The target is a bacterial HicB-like antitoxin domain-containing protein.

Target sequence: MLYPVHIEPGDATHAHGITVPDFPGCFSAADDWSEIPGKVQEVAEAHFADGEPMPGPSDLQRWVESRQYEGGFWLLVDIDRSRGSID

Starting antibody Fv, with each chain numbered sequentially: VH: EVQLVQSGAEVKKPGASVKVSCKASGYTFTDYDMHWVRQAPGQGLEWIGGINPEHRMLYYRRKFQGRVTMTADTSTSTVYMELSSLRSEDTAVYYCARILILRRGDTDKDDYWGQGTLVTVSS VL: DVQVTQSPSSLSASVGDRVTITCRSSQSVDSKKNNNRLSWYLHKPGKAPQLLIYDISNRASGVPDRFSGSGSGTDFTLTISSLQPEDFATYYCLQIYGPILTFGQGTKVEIK

Modelled complex:
Amino acid sequence: MLYPVHIEPGDATHAHGITVPDFPGCFSAADDWSEIPGKVQEVAEAHFADGEPMPGPSDLQRWVESRQYEGGFWLLVDIDRSRGSID
Amino acid sequence: EVQLVQSGAEVKKPGASVKVSCKASGYTFTDYDMHWVRQAPGQGLEWIGGINPEHRMLYYRRKFQGRVTMTADTSTSTVYMELSSLRSEDTAVYYCARILILRRGDTDKDDYWGQGTLVTVSS
Amino acid sequence: DVQVTQSPSSLSASVGDRVTITCRSSQSVDSKKNNNRLSWYLHKPGKAPQLLIYDISNRASGVPDRFSGSGSGTDFTLTISSLQPEDFATYYCLQIYGPILTFGQGTKVEIK
């Protein structure tokens, strides 16, 4: 399923910051853009490792006007929910 | 060899939607992202967004979030861009493009662009 | 958001002139990172954009020697060493930064 993912772009000395708003407190980082899908999947599995059901994705429009995520940019990233509980 | 062939011109009224297609051939469709770029009359080039054809990632310019939807059909090697709630300022030529990003292992040092699709939004 | 600004917005020049167009980005280009590239395009009315220079200084296939690119960090230059009649066009720089493509506003080159 495609989830909204906020990216705070890094630079030569900082990794890209990754936030999954549908998963409160779920943060990750990546050094390269190509790593983002894998890092998102990894952190989602870790966040729900205790058997909590993974919530379904929200609409991206819910977040794009949020001041909390002002700046950066948004992706829609596929997360395989078959490894966790379905909402 | 590599070809991107787009659907024909469209005339739409404000508030309608348009769906433009881009059929790719001559390369492994799922290996490359596809981008959409437009140019309105008298304006510069404007990137709209991009899609990984296996739907692993979708990315839209903030200006278009909420109005643009991109999809890919791997069985026909076709990417679609749908723009909703059309306004007169959406009148433009829309291009699909495979943009050179210099991935490791790439020997192809070129861009590929569709022929463009004119979308006219008029009352 | 990445911002890319070109200068000048337009210019007029004669055949044979040396033309210089500059591009400044709010995001530093680092060719060692995946998908952090700066490129230059030529665009004529009724045609698709044409890649001229990729990764700051490399000419795309079929691009004449009179076109060259240079720069580093946030500041980049496209130079046309001897302007030809077919070089009447609008020129764009493009920064690729992760999945994001940001074009400059364009520089229109008119032949006197």

All structures and binding outcomes here come from computation, not experiment.

## Trial 1: Heavy-chain R56Q and L58G

In CDR-H2, R56 and L58 form backbone hydrogen bonds with target D78 and L76, respectively, and L58 rests against target L2 and L76. With glutamine at 56 and glycine at 58, predicted binding is reduced. No reliable pose emerges. Glycine may cost hydrophobic contact and loosen the backbone, but its effect cannot be separated from glutamine's.

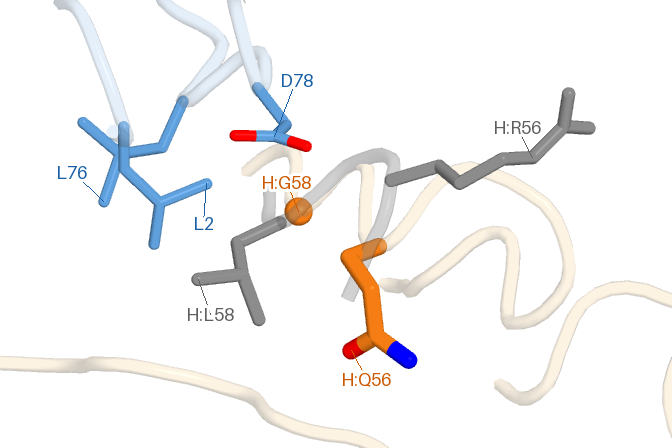
Heavy-chain L58G and R56Q near target L2, L76 and D78, with old side chains gray, new ones orange and target residues blue. Here and below, any dashes link polar atoms that lie close in one sampled model; the discussion ignores those that don't recur across predictions.

## Trial 2: Heavy-chain M57L and light-chain I100W

Heavy-chain M57 lies against target P37 and V77, while light-chain I100, in CDR-L3, meets target F73. The pair of mutations is predicted to destabilize the complex. The resulting pose is uncertain, though branched leucine or bulky tryptophan may fit these hydrophobic patches poorly.

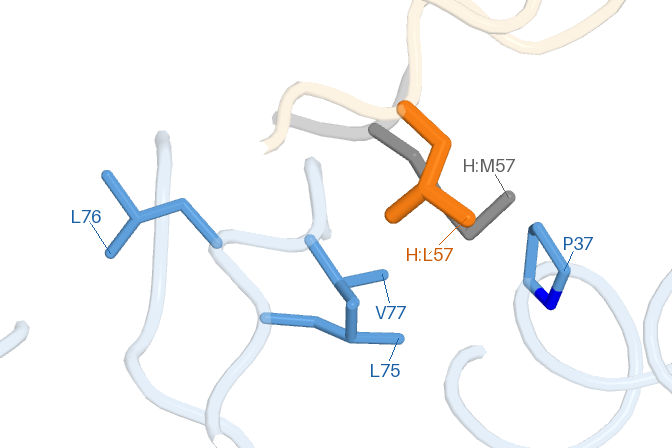
Heavy-chain M57L with target P37, L75, L76 and V77.

## Trial 3: Light-chain Y97K and G98I

In CDR-L3, Y97 leans on target W33, which G98 only grazes. This variant is predicted to bind more weakly. It cannot be placed confidently, so lost aromatic packing and a crowded loop are only possible explanations.

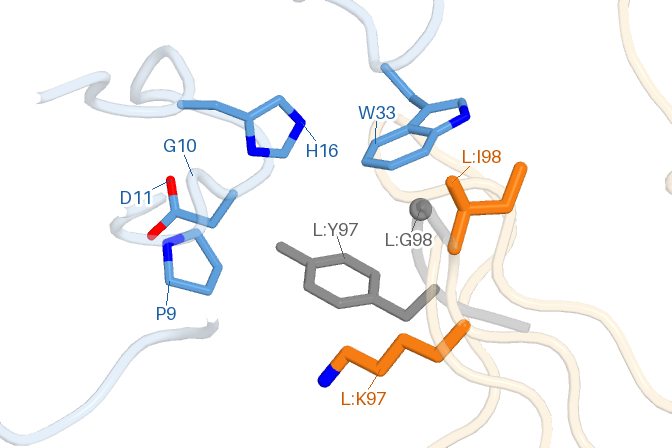
Light-chain Y97K and G98I near target P9, H16 and W33.

## Trial 4: Heavy-chain N52L and L58I

N52, in CDR-H2, has no consistent target contact, whereas L58 touches target L2 and L76. Predicted binding is greatly improved, and both mutations enter the working design.

Heavy-chain I58 keeps the contact with target L2 and the backbone bond to target L76, while L52 has no steady partner. Light-chain N35 gains contact with target W33. Beta-branched isoleucine may favor the extended backbone needed to pair with the target strand, but neither mutation is tested alone.

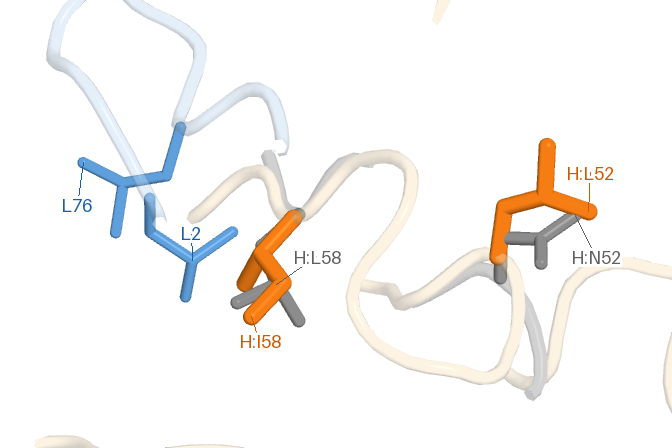
Heavy-chain L58I and N52L with target L2 and L76.

## Trial 5: Heavy-chain R56I and light-chain N34G

Heavy-chain R56 bonds to the backbone of target D78, and light-chain N34, in CDR-L1, has no persistent partner. Predicted binding is essentially unchanged, so neither mutation is kept. Heavy-chain I56 preserves the bond, which suggests that arginine's side chain is dispensable. Light-chain N35 loses its contact with target W33.

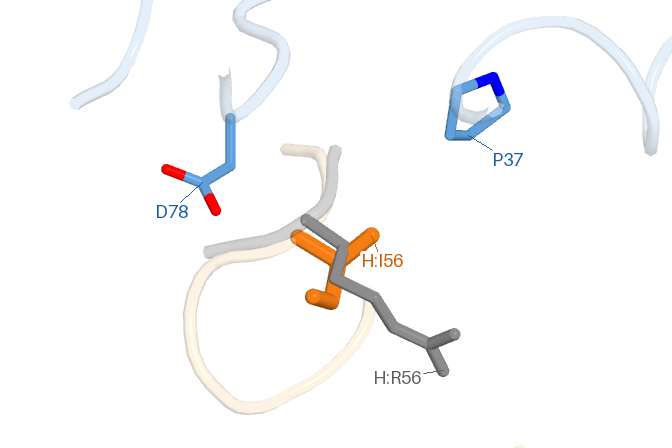
Heavy-chain R56I beside target P37 and D78.

## Trial 6: Heavy-chain R56Y

Tyrosine replaces the arginine whose backbone pairs with target D78. The mutation is predicted to be deleterious. Heavy-chain Y56 merely brushes target L76, V77 and D78, and the backbone bond disappears. That loss may outweigh a new hydrogen bond and packing between light-chain N34 and target H16.

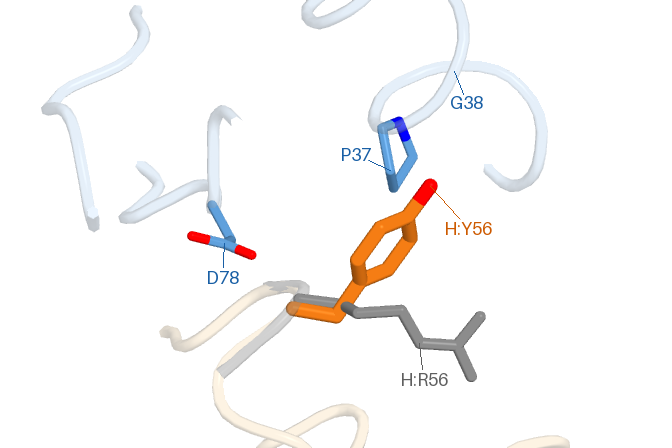
Heavy-chain R56Y beside target P37, G38 and D78.

## Trial 7: Heavy-chain R56E and light-chain Y97E

Heavy-chain R56 pairs with target D78, and in the working design light-chain Y97 now sits against target P9 and F73. Together, the glutamates are predicted to destabilize the complex.

Heavy-chain E56 retains the backbone bond and touches target P37, but light-chain E97 only skims target P9, and light-chain N35 leaves target W33. Lost aromatic packing is a plausible cause, as is added negative charge near target D78.

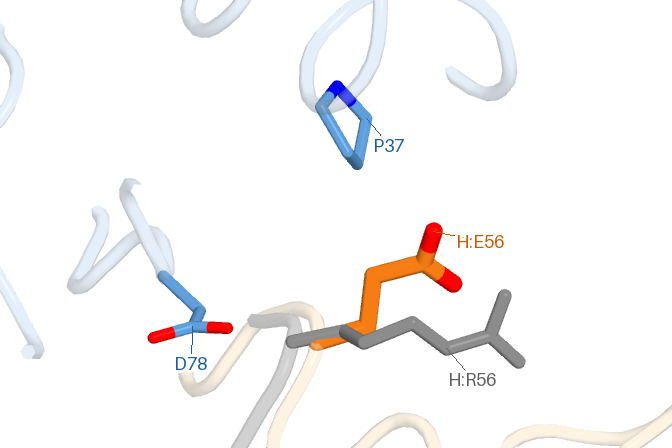
Heavy-chain R56E with target P37 and D78.

## Trial 8: Light-chain P99W

P99, in CDR-L3, rests on target W33. With tryptophan there, the antibody is predicted to bind more weakly. The larger ring reaches target I36 and L75 as well as W33, so the contacts do not explain the result. Proline may help hold the loop's shape.

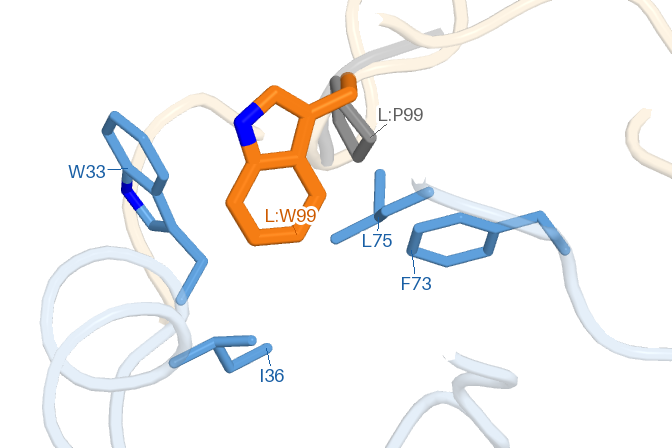
Light-chain P99W among target W33, I36, F73 and L75.

## Trial 9: Light-chain L101G

L101, also in CDR-L3, makes no lasting contact with the target. Removing its side chain is predicted to be beneficial, and L101G joins the working design. Glycine has no steady contact either, so the effect is probably indirect, perhaps letting the loop settle more comfortably.

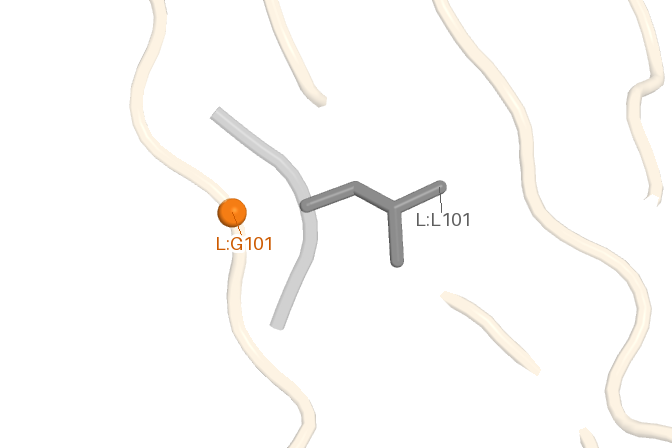
Light-chain L101G, with no target residue close enough to show.

## Trial 10: Light-chain S31D and K32S

In CDR-L1, S31 lightly touches target D11 and A12, while K32 has no regular partner. Predicted binding is improved, and both mutations are carried forward. Each new residue only grazes target A12, which explains little. A change in the loop's shape or charge may position neighboring residues better.

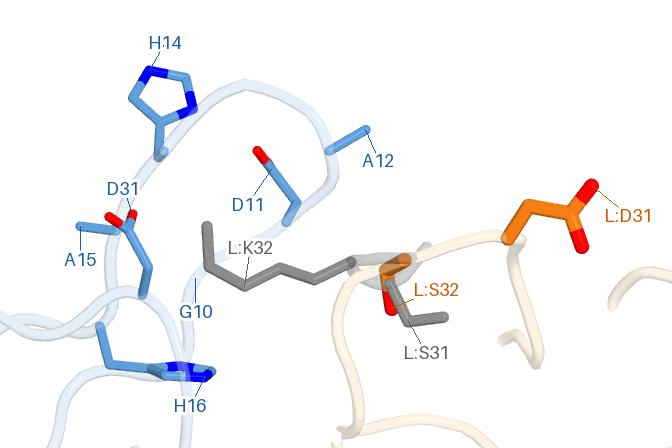
Light-chain K32S and S31D near target D11, A12, H14, H16 and D31.

## Trial 11: Light-chain D31E

This mutation lengthens the aspartate that brushes target A12 while keeping its charge. It is predicted to be deleterious. Light-chain E31 finds no stable contact, and heavy-chain R104 loses a salt bridge to target E35. Negative charge alone seems insufficient at light-chain 31, where a shorter side chain may suit the loop better.

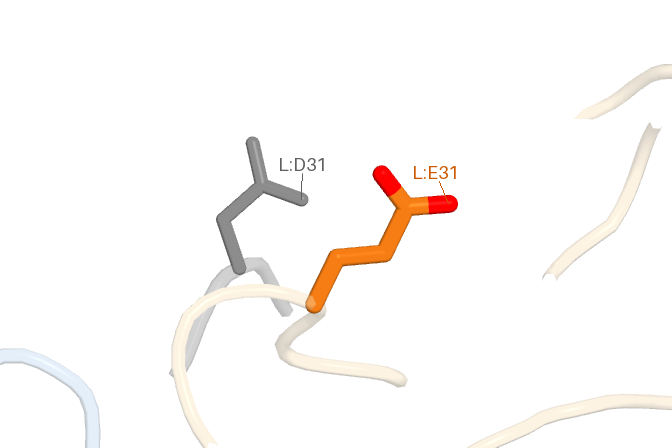
Light-chain D31E, with the old binder overlaid on the new pose and no target residue near enough to draw.

## Trial 12: Heavy-chain I58P and light-chain Y97S

Heavy-chain I58 touches target L2 and bonds to target L76, while light-chain Y97 covers target P9 and F73. Predicted binding is sharply reduced. There is no dependable pose, but proline lacks the amide hydrogen used in strand pairing, and serine cannot replace an aromatic surface. Either could contribute.

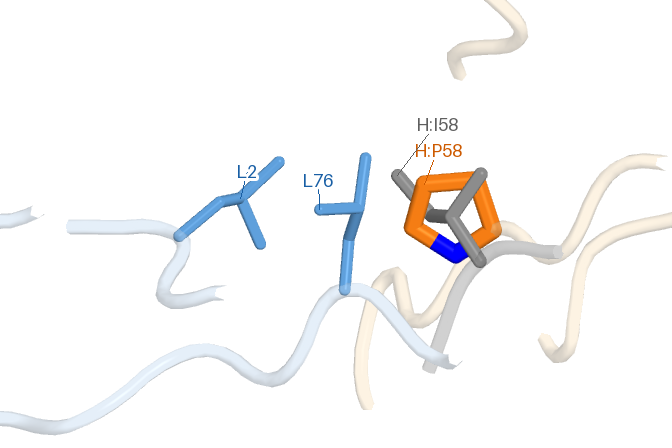
Heavy-chain I58P with target L2 and L76.

## Trial 13: Light-chain N34I

In the working design, light-chain N34 now hydrogen-bonds to target D32. Isoleucine here is predicted to destabilize the complex.

It nestles against target P9, H16 and F73, with a backbone hydrogen bond to H16, and heavy-chain M57 and Y59 gain contact with target W33. However, light-chain Y97 loses target P9, light-chain I100 loses target F73, and heavy-chain R104 loses its bridge to target E35. Isoleucine may be competing with CDR-L3 for the same surface.

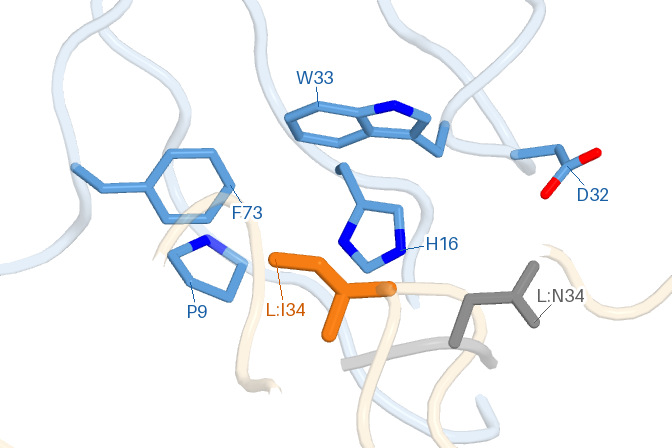
Light-chain N34I among target P9, H16, D32, W33 and F73.

## Trial 14: Heavy-chain I58S and light-chain Y97W

Heavy-chain I58 meets target L2, and light-chain Y97 meets target P9 and F73. The variant is predicted to bind far more weakly.

Tryptophan keeps tyrosine's partners, whereas serine holds the backbone bond to target L76 but loses L2. Among other shifts, light-chain I100 leaves target F73, and heavy-chain M57 and Y59 reach target W33. Lost hydrophobic packing at heavy-chain 58 is a likely contributor, although tryptophan's bulk may also matter.

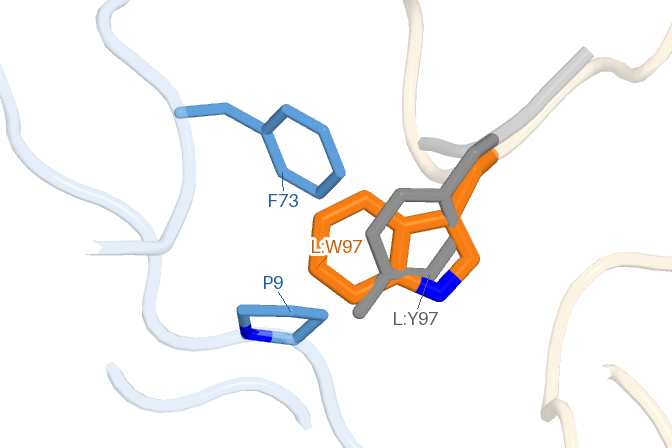
Light-chain Y97W with target P9 and F73.

## Trial 15: Heavy-chain R104Q

R104, in CDR-H3, lies against target D32 and forms salt bridges with target D32 and E35. The mutation is predicted to be neutral and is not kept. Glutamine still touches target D32, while light-chain S32 gains packing and a hydrogen bond with target A12. Either the bridges contribute little or these gains offset them, so losing the E35 bridge may not explain the earlier declines.

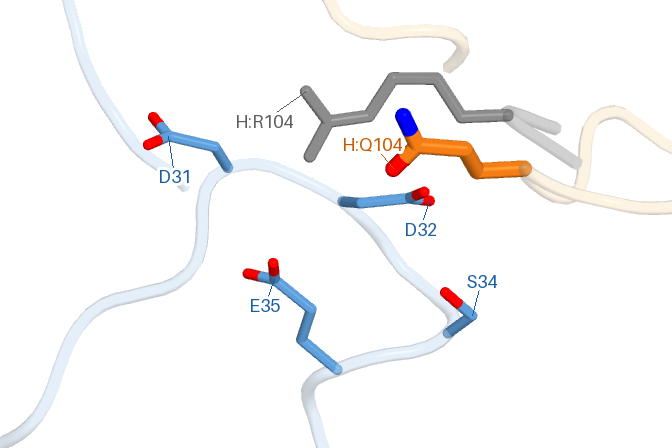
Heavy-chain R104Q near target D31, D32, S34 and E35.

## Trial 16: Heavy-chain Y59F and light-chain G98S

Heavy-chain Y59, in CDR-H2, sits against target L75, and light-chain G98 skims target W33 and F73. The pair is predicted to be strongly deleterious.

Heavy-chain F59 barely reaches target L75, while light-chain S98 and heavy-chain M57 settle against target W33. Light-chain Y97 loses target F73, and the bridge to target E35 breaks. Serine may displace CDR-L3, or the tyrosine hydroxyl may help position its ring; the trial cannot distinguish these.

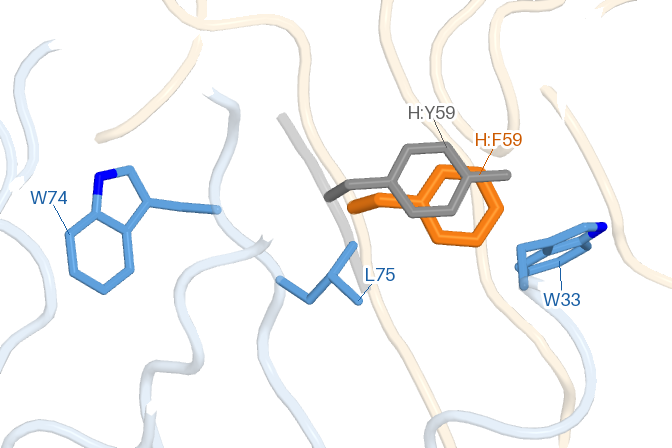
Heavy-chain Y59F near target W33, W74 and L75.

## What the predictions favor

The best design is the working design from trial 10, carrying heavy-chain N52L and L58I and light-chain S31D, K32S and L101G. It is predicted to bind far more tightly than the start.

Final sequence: VH: EVQLVQSGAEVKKPGASVKVSCKASGYTFTDYDMHWVRQAPGQGLEWIGGILPEHRMIYYRRKFQGRVTMTADTSTSTVYMELSSLRSEDTAVYYCARILILRRGDTDKDDYWGQGTLVTVSS VL: DVQVTQSPSSLSASVGDRVTITCRSSQSVDDSKNNNRLSWYLHKPGKAPQLLIYDISNRASGVPDRFSGSGSGTDFTLTISSLQPEDFATYYCLQIYGPIGTFGQGTKVEIK

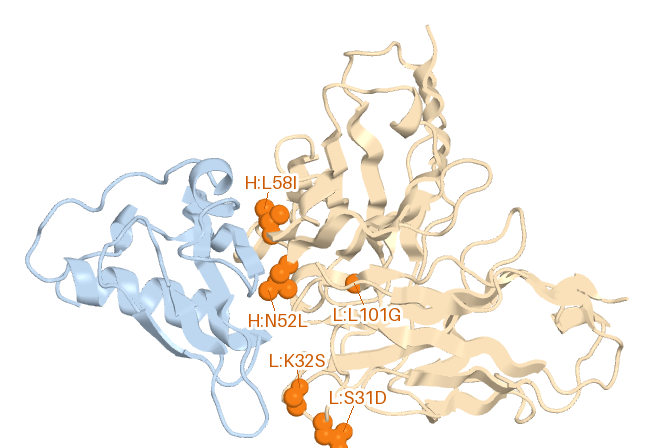
The whole final complex, with the target pale blue, the binder pale orange and side chains that differ from the start as orange spheres.

The predictions favor a CDR-H2 whose backbone pairs with target L76 and D78. Heavy-chain 58 appears to need a branched hydrophobic side chain against target L2, flanked by methionine at 57 on target I36, P37 and L75 and tyrosine at 59 on target L75. Heavy-chain 56 accepts arginine or, apparently, isoleucine.

In the light chain, they favor Y97, G98, P99 and I100 over the hydrophobic surface of target P9, W33, F73 and L75, followed by glycine at 101. CDR-L1 fares best when polar, with short residues at 31 and 32. Its K33 forms a salt bridge with target D31, and its N34 and N35 hydrogen-bond to target D32 and G10, respectively. Positive charge at heavy-chain 104 appears optional.

Single mutations argue against heavy-chain R56Y and light-chain D31E, N34I and P99W, even where they add contacts. With less certainty, because the evidence comes from paired mutations, the predictions also disfavor glycine, serine or proline at heavy-chain 58, and replacing heavy-chain M57 or Y59 or light-chain Y97, G98 or I100.